Target, a helix-turn-helix domain-containing protein: MRILLLGRMPSQKVSGLRGSLQAAADRLWTVEDVSAFLGVPVGTLYQWRHRRIGPPAAKVGRHLRYDPVAVRTWLTEQAA

Starting minibinder: SPELDRLQRRLSSYQGSKAKNIARRDGAKARGGTSAALAEAIDVSEKMIIILSKMIAETKREIAAL

Co-folded model of the target and the binder:
Amino acid sequence: MRILLLGRMPSQKVSGLRGSLQAAADRLWTVEDVSAFLGVPVGTLYQWRHRRIGPPAAKVGRHLRYDPVAVRTWLTEQAA
Amino acid sequence: SPELDRLQRRLSSYQGSKAKNIARRDGAKARGGTSAALAEAIDVSEKMIIILSKMIAETKREIAAL
């Protein structure tokens, strides 16, 4: 199951199929987006994934994808 | 310990980034502006400082147990 199907994003009204797929993809974060958000290097995110201690992610092909809500939840829970 | 040194440098970087973004927020506020992005960046830095502090404490305990 790809994470793209888990990240429902109702914020845009689009008239085309490409627009619907783009809206779903626009809601998920890449490893670079998470790196910029948290302020950690991309290499650290890969290390954390291997150690199972970072924000939750799913592998889509060769890339990691993150749900922004899950990243923010992880951050709050780990800082508690 | 190279791992401890790395964690401590990262903690210092977050403390610096937080201070920089606070100054940016205060400067924007003085000009009558606000920035939700700056507020979130400050909040993220605060949480990451807590997380890194916990990792540093755990690393120190592991070293002391050797």

All structures and effects on binding described here were computed, and none has been tested by experiment.

## Mutant 1: positions 44 and 51

For the mutant carrying p.Val44Leu and p.Ile51Leu, binding was expected to be much weaker than that of the parent, the best design so far. On the binder's second helix, Val44 had sat against target Phe37, Leu38 and Leu75, and Ile51 against target Gln78 and Ala79. Leucine kept both sites hydrophobic but changed their shape, which a snug fit may not have allowed. The mutant could not be placed reliably on the target, so its contacts were unknown.

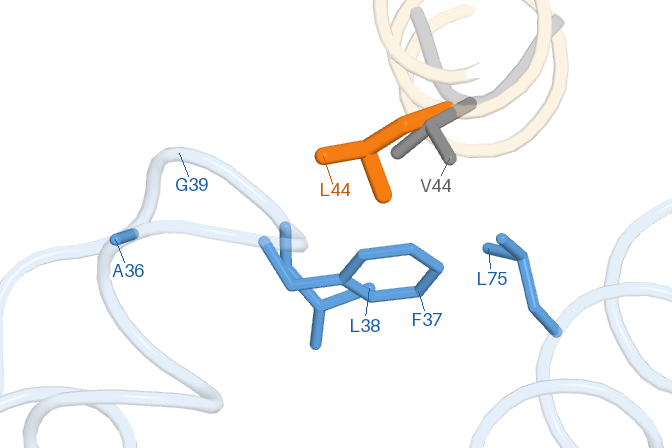
p.Val44Leu overlaid on the parent's pose near target Phe37, Leu38 and Leu75, with the old side chain gray, the new one orange and target residues blue. Dashes in these pictures mark polar contacts in a single prediction; the description keeps to bonds found in a majority of the models.

## Mutant 2: positions 3, 47 and 51

The mutant with p.Glu3Arg, p.Lys47Arg and p.Ile51Met was built from the same parent and was predicted to be by far the weaker binder. Binder Lys47 had lain across target Leu75, Thr76 and Ala79, while Glu3, on the first helix, only grazed target Arg51. Arginine put a bulkier tip at 47 and reversed the charge at 3, and methionine replaced a branched side chain with a flexible one. No dependable pose emerged to tell these effects apart.

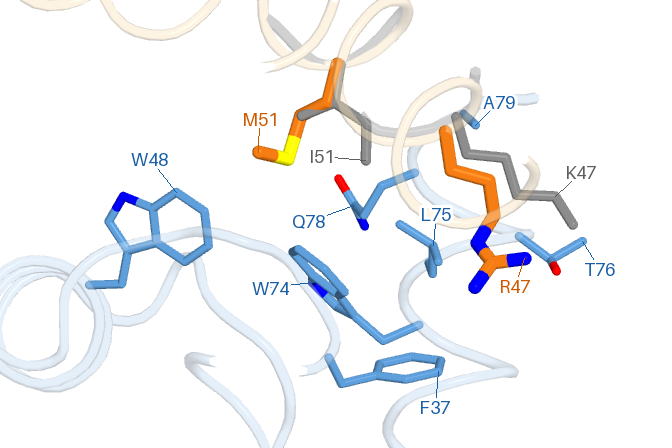
p.Ile51Met and p.Lys47Arg overlaid on the parent's pose near target Leu75, Thr76, Gln78 and Ala79.

## Mutant 3: positions 6 and 51

Predicted binding after p.Arg6Asn and p.Ile51Met was much weaker, and the binder's placement was uncertain. Binder Arg6 had made no lasting contact with the target, so suspicion fell on methionine, which may have fitted target Gln78 and Ala79 less well than the stiffer isoleucine. An indirect effect of Asn6 remained possible.

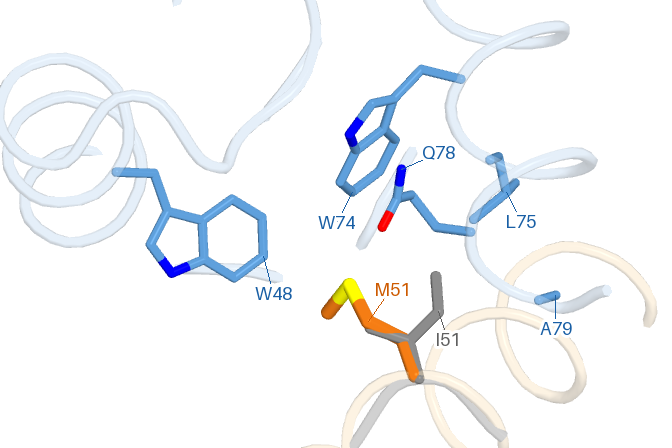
p.Ile51Met overlaid on the parent's pose near target Trp74, Gln78 and Ala79.

## Mutant 4: positions 3, 40 and 51

The bottom line on p.Glu3Asn, p.Glu40Gln and p.Ile51Gly was far poorer predicted binding, without a credible pose. Binder Glu40 had rested on target Phe37 and formed a salt bridge with target Arg72, which neutral glutamine could not reproduce. Glycine removed the side chain at 51 and tends to loosen helices. Either loss seemed more serious than changing the marginal Glu3.

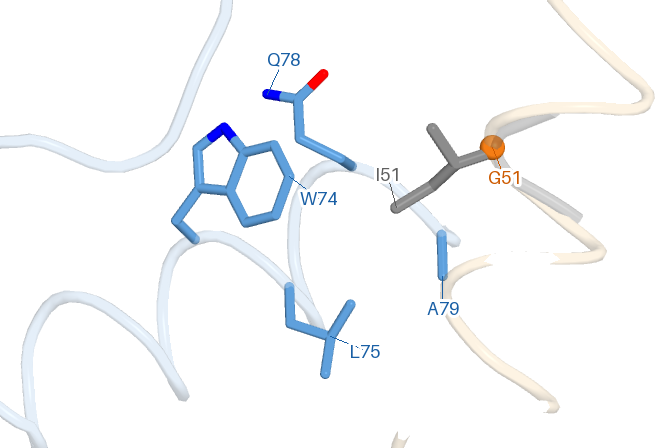
p.Ile51Gly overlaid on the parent's pose near target Leu75, Gln78 and Ala79.

## Mutant 5: positions 8, 27 and 54

Swapping in p.Gln8Lys, p.Gly27Ala and p.Lys54Arg gave a stronger predicted binder, which became the parent with all three mutations retained. Binder Arg54 hydrogen-bonded to the backbone of target Gln78 and Ala80, just as Lys54 had. A positive donor suits such a helix end, where carbonyls lack partners. Binder positions 8 and 27 had no regular target contact before or after, although alanine may have steadied the first helix. The contacts at these sites did not explain the gain, and no single mutation could be credited.

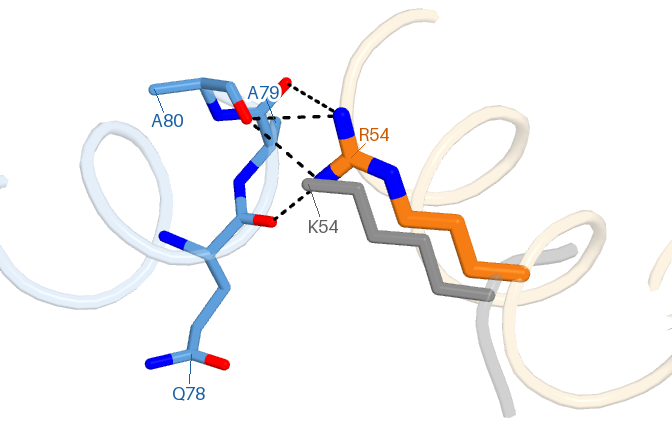
p.Lys54Arg beside target Gln78, Ala79 and Ala80.

## Mutant 6: positions 14 and 40

When p.Tyr14Phe and p.Glu40Lys were introduced into the new parent, the modeled complex was far weaker and its arrangement unresolved. Binder Tyr14 had leaned on target Leu38 and Gly39 and hydrogen-bonded to their backbone. Phenylalanine kept the ring but lacked the hydroxyl. Lysine at 40 replaced the salt-bridge partner of target Arg72 with a like charge, another plausible cause of the loss.

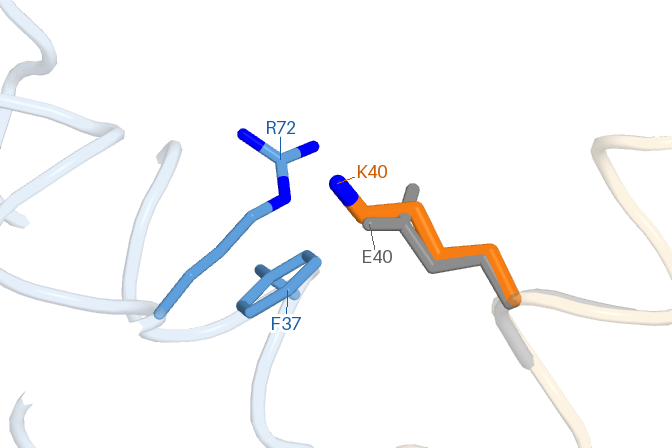
p.Glu40Lys overlaid on the parent's pose near target Phe37 and Arg72.

## Mutant 7: positions 13, 34 and 39

For the combination of p.Ser13Thr, p.Thr34Lys and p.Ala39Arg, expected binding fell far below the parent's, and no trustworthy pose was found. These binder residues, in the first helix, the loop and the second helix respectively, had made no consistent target contacts. The interface therefore offered no explanation, though added positive charge or a disturbed loop might have mattered.

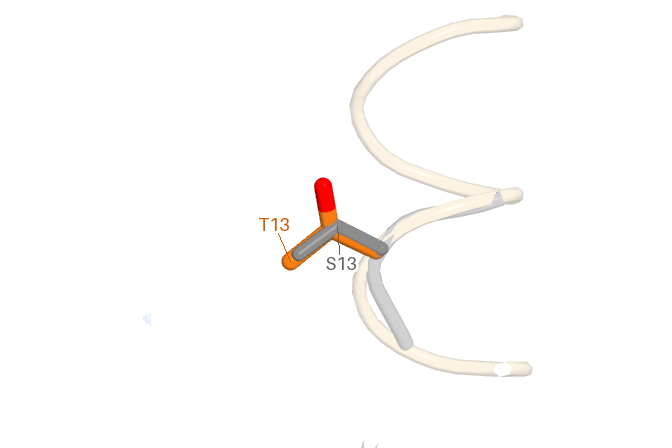
p.Ser13Thr overlaid on the parent's pose, with no target residue close enough to draw.

## Mutant 8: positions 47, 50 and 51

The mutant with p.Lys47Thr, p.Ile50Trp and p.Ile51Ser was computed to be a much weaker binder than its parent and had no settled position on the target. In this parent, binder Lys47 also hydrogen-bonded to target Thr76, Ile50 touched target Ala79, and Ile51 touched target Gln78. Threonine and serine offered less reach and less nonpolar surface, while tryptophan added considerable bulk. Together they probably spoiled the fit along the target's last helix.

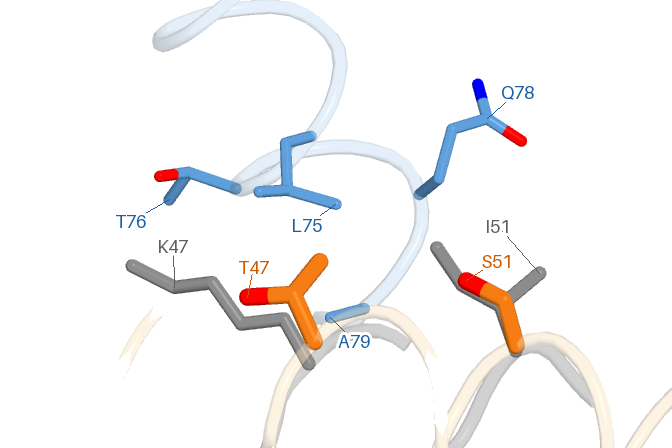
p.Lys47Thr and p.Ile51Ser overlaid on the parent's pose near target Leu75, Thr76, Gln78 and Ala79.

## Mutant 9: positions 44 and 48

Binding after p.Val44Phe and p.Met48Gly was predicted to be far weaker, with no convincing pose. Binder Val44 had nestled against target Phe37 and Leu75, and Met48 had also covered that leucine. Adding a ring at one site and deleting the side chain a turn away plausibly crowded one part of this hydrophobic patch and uncovered another.

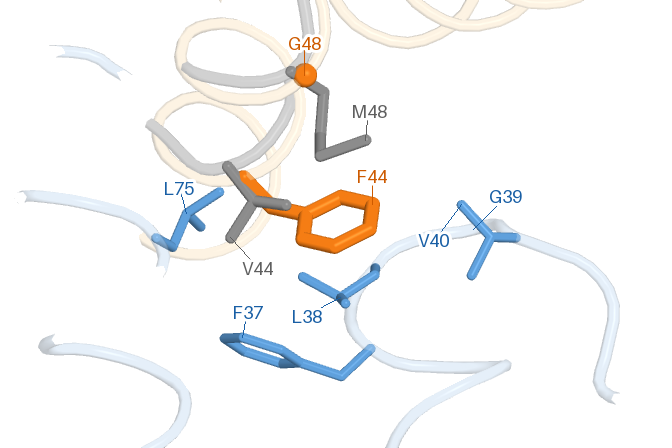
p.Val44Phe and p.Met48Gly overlaid on the parent's pose near target Phe37, Leu38 and Leu75.

## Mutant 10: positions 44, 47 and 54

For p.Val44Trp, p.Lys47Thr and p.Arg54Lys, the verdict was much poorer predicted binding and an undetermined pose. Lysine at binder position 54 had already bonded to the backbone of target Gln78 and Ala80 in the starting design, making it the least likely culprit. More likely, tryptophan was too large for the space by target Phe37 and Leu75, or threonine too short to reach target Thr76.

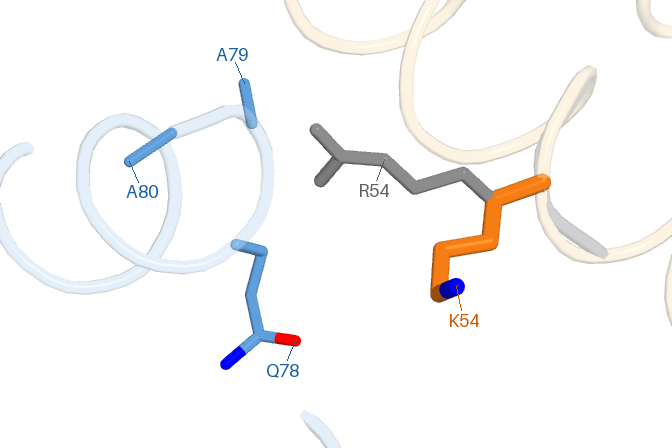
p.Arg54Lys overlaid on the parent's pose near target Gln78, Ala79 and Ala80.

## Mutant 11: positions 10, 51 and 54

Swapping in p.Arg10Tyr, p.Ile51Met and p.Arg54Gly left a far weaker predicted binder that could not be docked with confidence. Binder Arg10 had lain against target Pro41, and tyrosine exchanged its flexible, charged chain for a rigid ring. Glycine at 54 had no side chain to offer the target's Gln78 and Ala80 backbone. Met51 was again present, but again not alone.

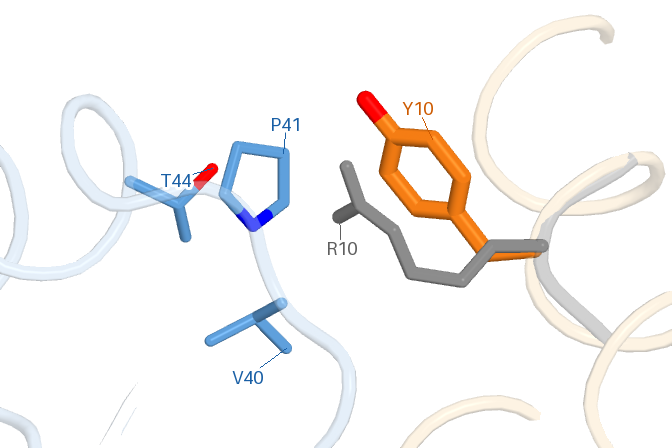
p.Arg10Tyr overlaid on the parent's pose near target Val40, Pro41 and Thr44.

## Mutant 12: positions 10, 47 and 50

With p.Arg10His, p.Lys47Asn and p.Ile50Trp introduced, the complex was predicted to be much weaker, and its geometry was unclear. Asparagine lacked the long carbon chain that binder Lys47 had laid over target Leu75, Thr76 and Ala79, a reminder that lysine provides packing as well as charge. Histidine shortened the side chain facing target Pro41, and tryptophan may have crowded target Ala79.

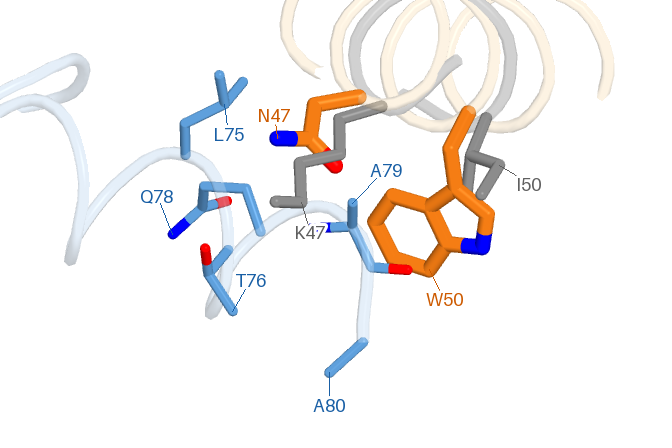
p.Lys47Asn and p.Ile50Trp overlaid on the parent's pose near target Leu75, Thr76 and Ala79.

## Mutant 13: positions 10, 40 and 51

For the mutant carrying p.Arg10Lys, p.Glu40Ile and p.Ile51Val, the expectation was far weaker binding than the parent's, with no reliable placement. The changes facing target Pro41 and Gln78 were conservative, preserving charge at binder position 10 and branching at 51. Isoleucine at 40 might still have covered target Phe37 but could not pair with target Arg72, making it the leading suspect.

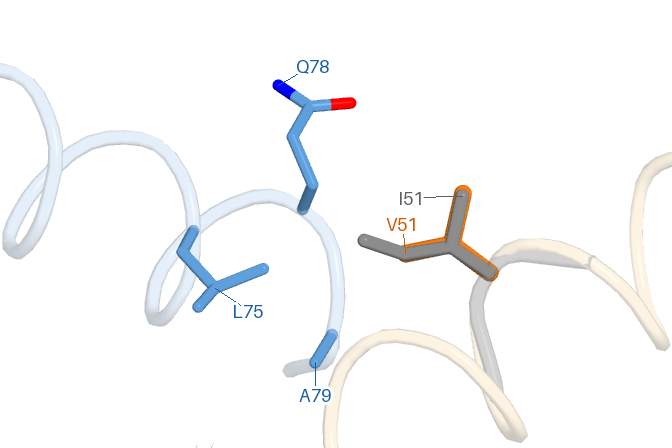
p.Ile51Val overlaid on the parent's pose near target Leu75, Gln78 and Ala79.

## Mutant 14: positions 14 and 44

The mutant made from the parent by p.Tyr14Lys and p.Val44Lys was modeled as much the weaker binder, and its pose stayed in doubt. Binder position 14 lost the ring and hydroxyl that had faced target Leu38 and Gly39. At 44, lysine brought a charge to the site against target Phe37 and Leu75, where shedding its water would probably have been costly.

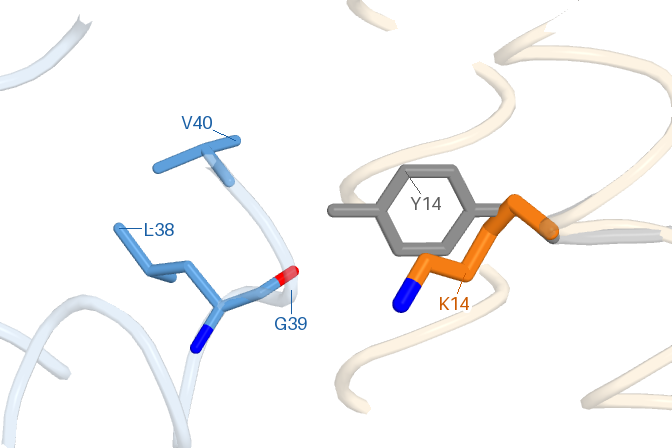
p.Tyr14Lys overlaid on the parent's pose near target Leu38, Gly39 and Val40.

## Mutant 15: positions 10, 40 and 47

Computed binding after p.Arg10Tyr, p.Glu40Gln and p.Lys47Trp was much weaker, and no pose could be trusted. Besides altering the side chain at target Pro41, this mutant gave up the charge that paired with target Arg72 and the amine that could bond to target Thr76. Shorter and bulkier replacements for binder Lys47 had now both accompanied losses, suggesting that a long, slender chain fitted best.

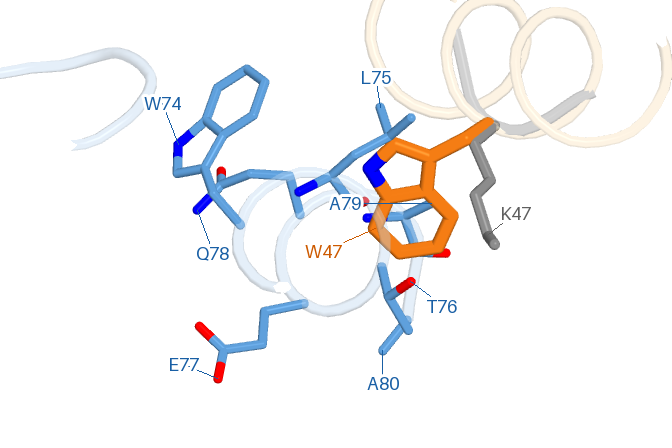
p.Lys47Trp overlaid on the parent's pose near target Leu75, Thr76 and Ala79.

## Mutant 16: positions 38 and 43

The upshot of p.Leu38Asp and p.Asp43Glu was greatly improved predicted binding, and this mutant became the parent. Neither of these positions on the binder's second helix touched the target consistently, before or after, yet the pose shifted. Binder Tyr14 left target Leu38 and Gly39, instead resting on target Trp48 and hydrogen-bonding to target Gln47, Trp48 and Arg51. Binder Arg10 gained packing and a hydrogen bond with target Gln47, despite approaching the like charge of target Arg51.

The effect was presumably indirect. Aspartate near a helix's start can stabilize it, and glutamate favors helices more than aspartate does, but the two contributions could not be separated.

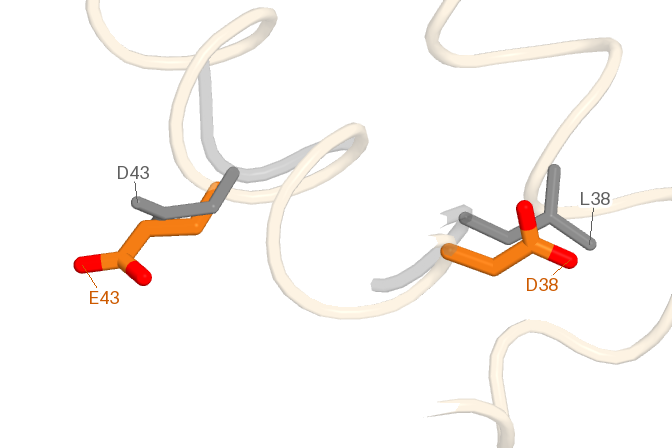
p.Leu38Asp and p.Asp43Glu, with no target residue close enough to draw.

## Mutant 17: positions 13 and 54

Swapping in p.Ser13Thr and p.Arg54Lys left predicted binding about equal to the parent's, so neither was kept. In the shifted pose, binder Ser13 had hydrogen-bonded to target Thr44, whereas Thr13 rested on target Pro41. Lys54 preserved the bonds to the backbone of target Gln78 and Ala80. Elsewhere, binder Ile51 gained contact with target Leu75 and binder Glu58 formed a salt bridge with target Arg51, while binder Glu40 lost contact with target Phe37. These exchanges apparently balanced out.

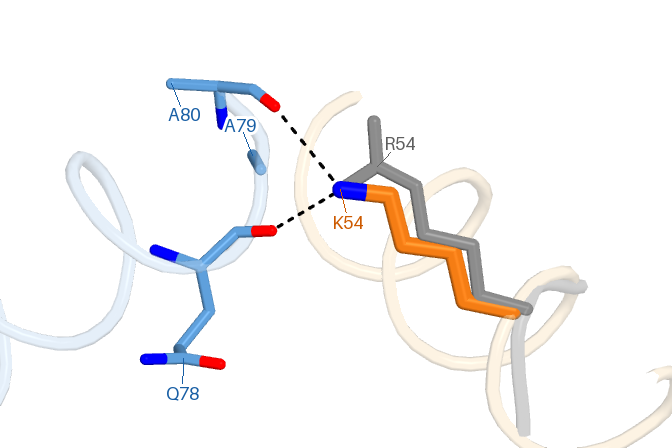
p.Arg54Lys beside target Gln78, Ala79 and Ala80.

## What the predictions favored

The best design was mutant 16, which combined p.Gln8Lys, p.Gly27Ala, p.Leu38Asp, p.Asp43Glu and p.Lys54Arg. It had a confidently modeled interface and far stronger predicted binding than the starting design.

Final sequence: SPELDRLKRRLSSYQGSKAKNIARRDAAKARGGTSAADAEAIEVSEKMIIILSRMIAETKREIAAL

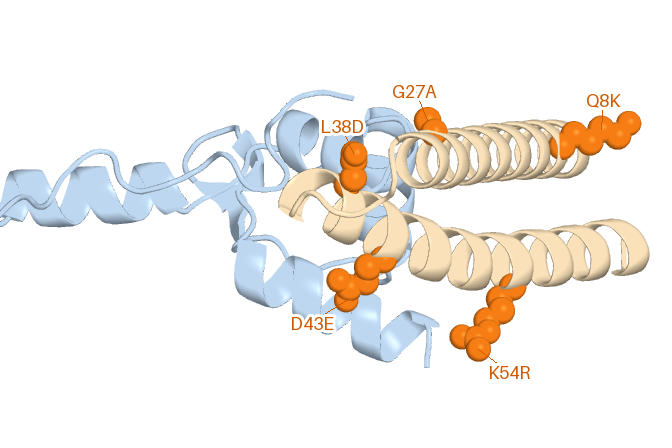
The whole final complex, with the target pale blue, the binder pale orange and side chains that differ from the start shown as orange spheres.

The predictions favored a hydrophobic center on the binder's second helix: compact Val44 against target Phe37 and Leu75, Met48 against target Leu38 and Leu75, Ile50 against target Ala79, and Ile51 against target Trp74, Gln78 and Ala79. Around it they favored an acid at binder position 40 for target Arg72, slender Lys47 reaching target Thr76, and arginine or lysine at 54 for the target's terminal backbone.

The binder's first helix supplied mostly polar partners. Arg10 met target Gln47, Ser13 met target Thr44, and Tyr14 offered a ring and hydrogen bonding around target Trp48. Binder Asn21 and Arg24 bonded to the target backbone from Ala36 to Gly39.

The changes to avoid were bulk or charge at binder position 44, loss of the acid at 40, tryptophan at 50, and replacement of Tyr14, Lys47, Met48 or Ile51. Each was tried only alongside other mutations, so these warnings remained inferences. Both predicted gains came from preserving the chemistry of the contacting side chains while changing positions away from the interface.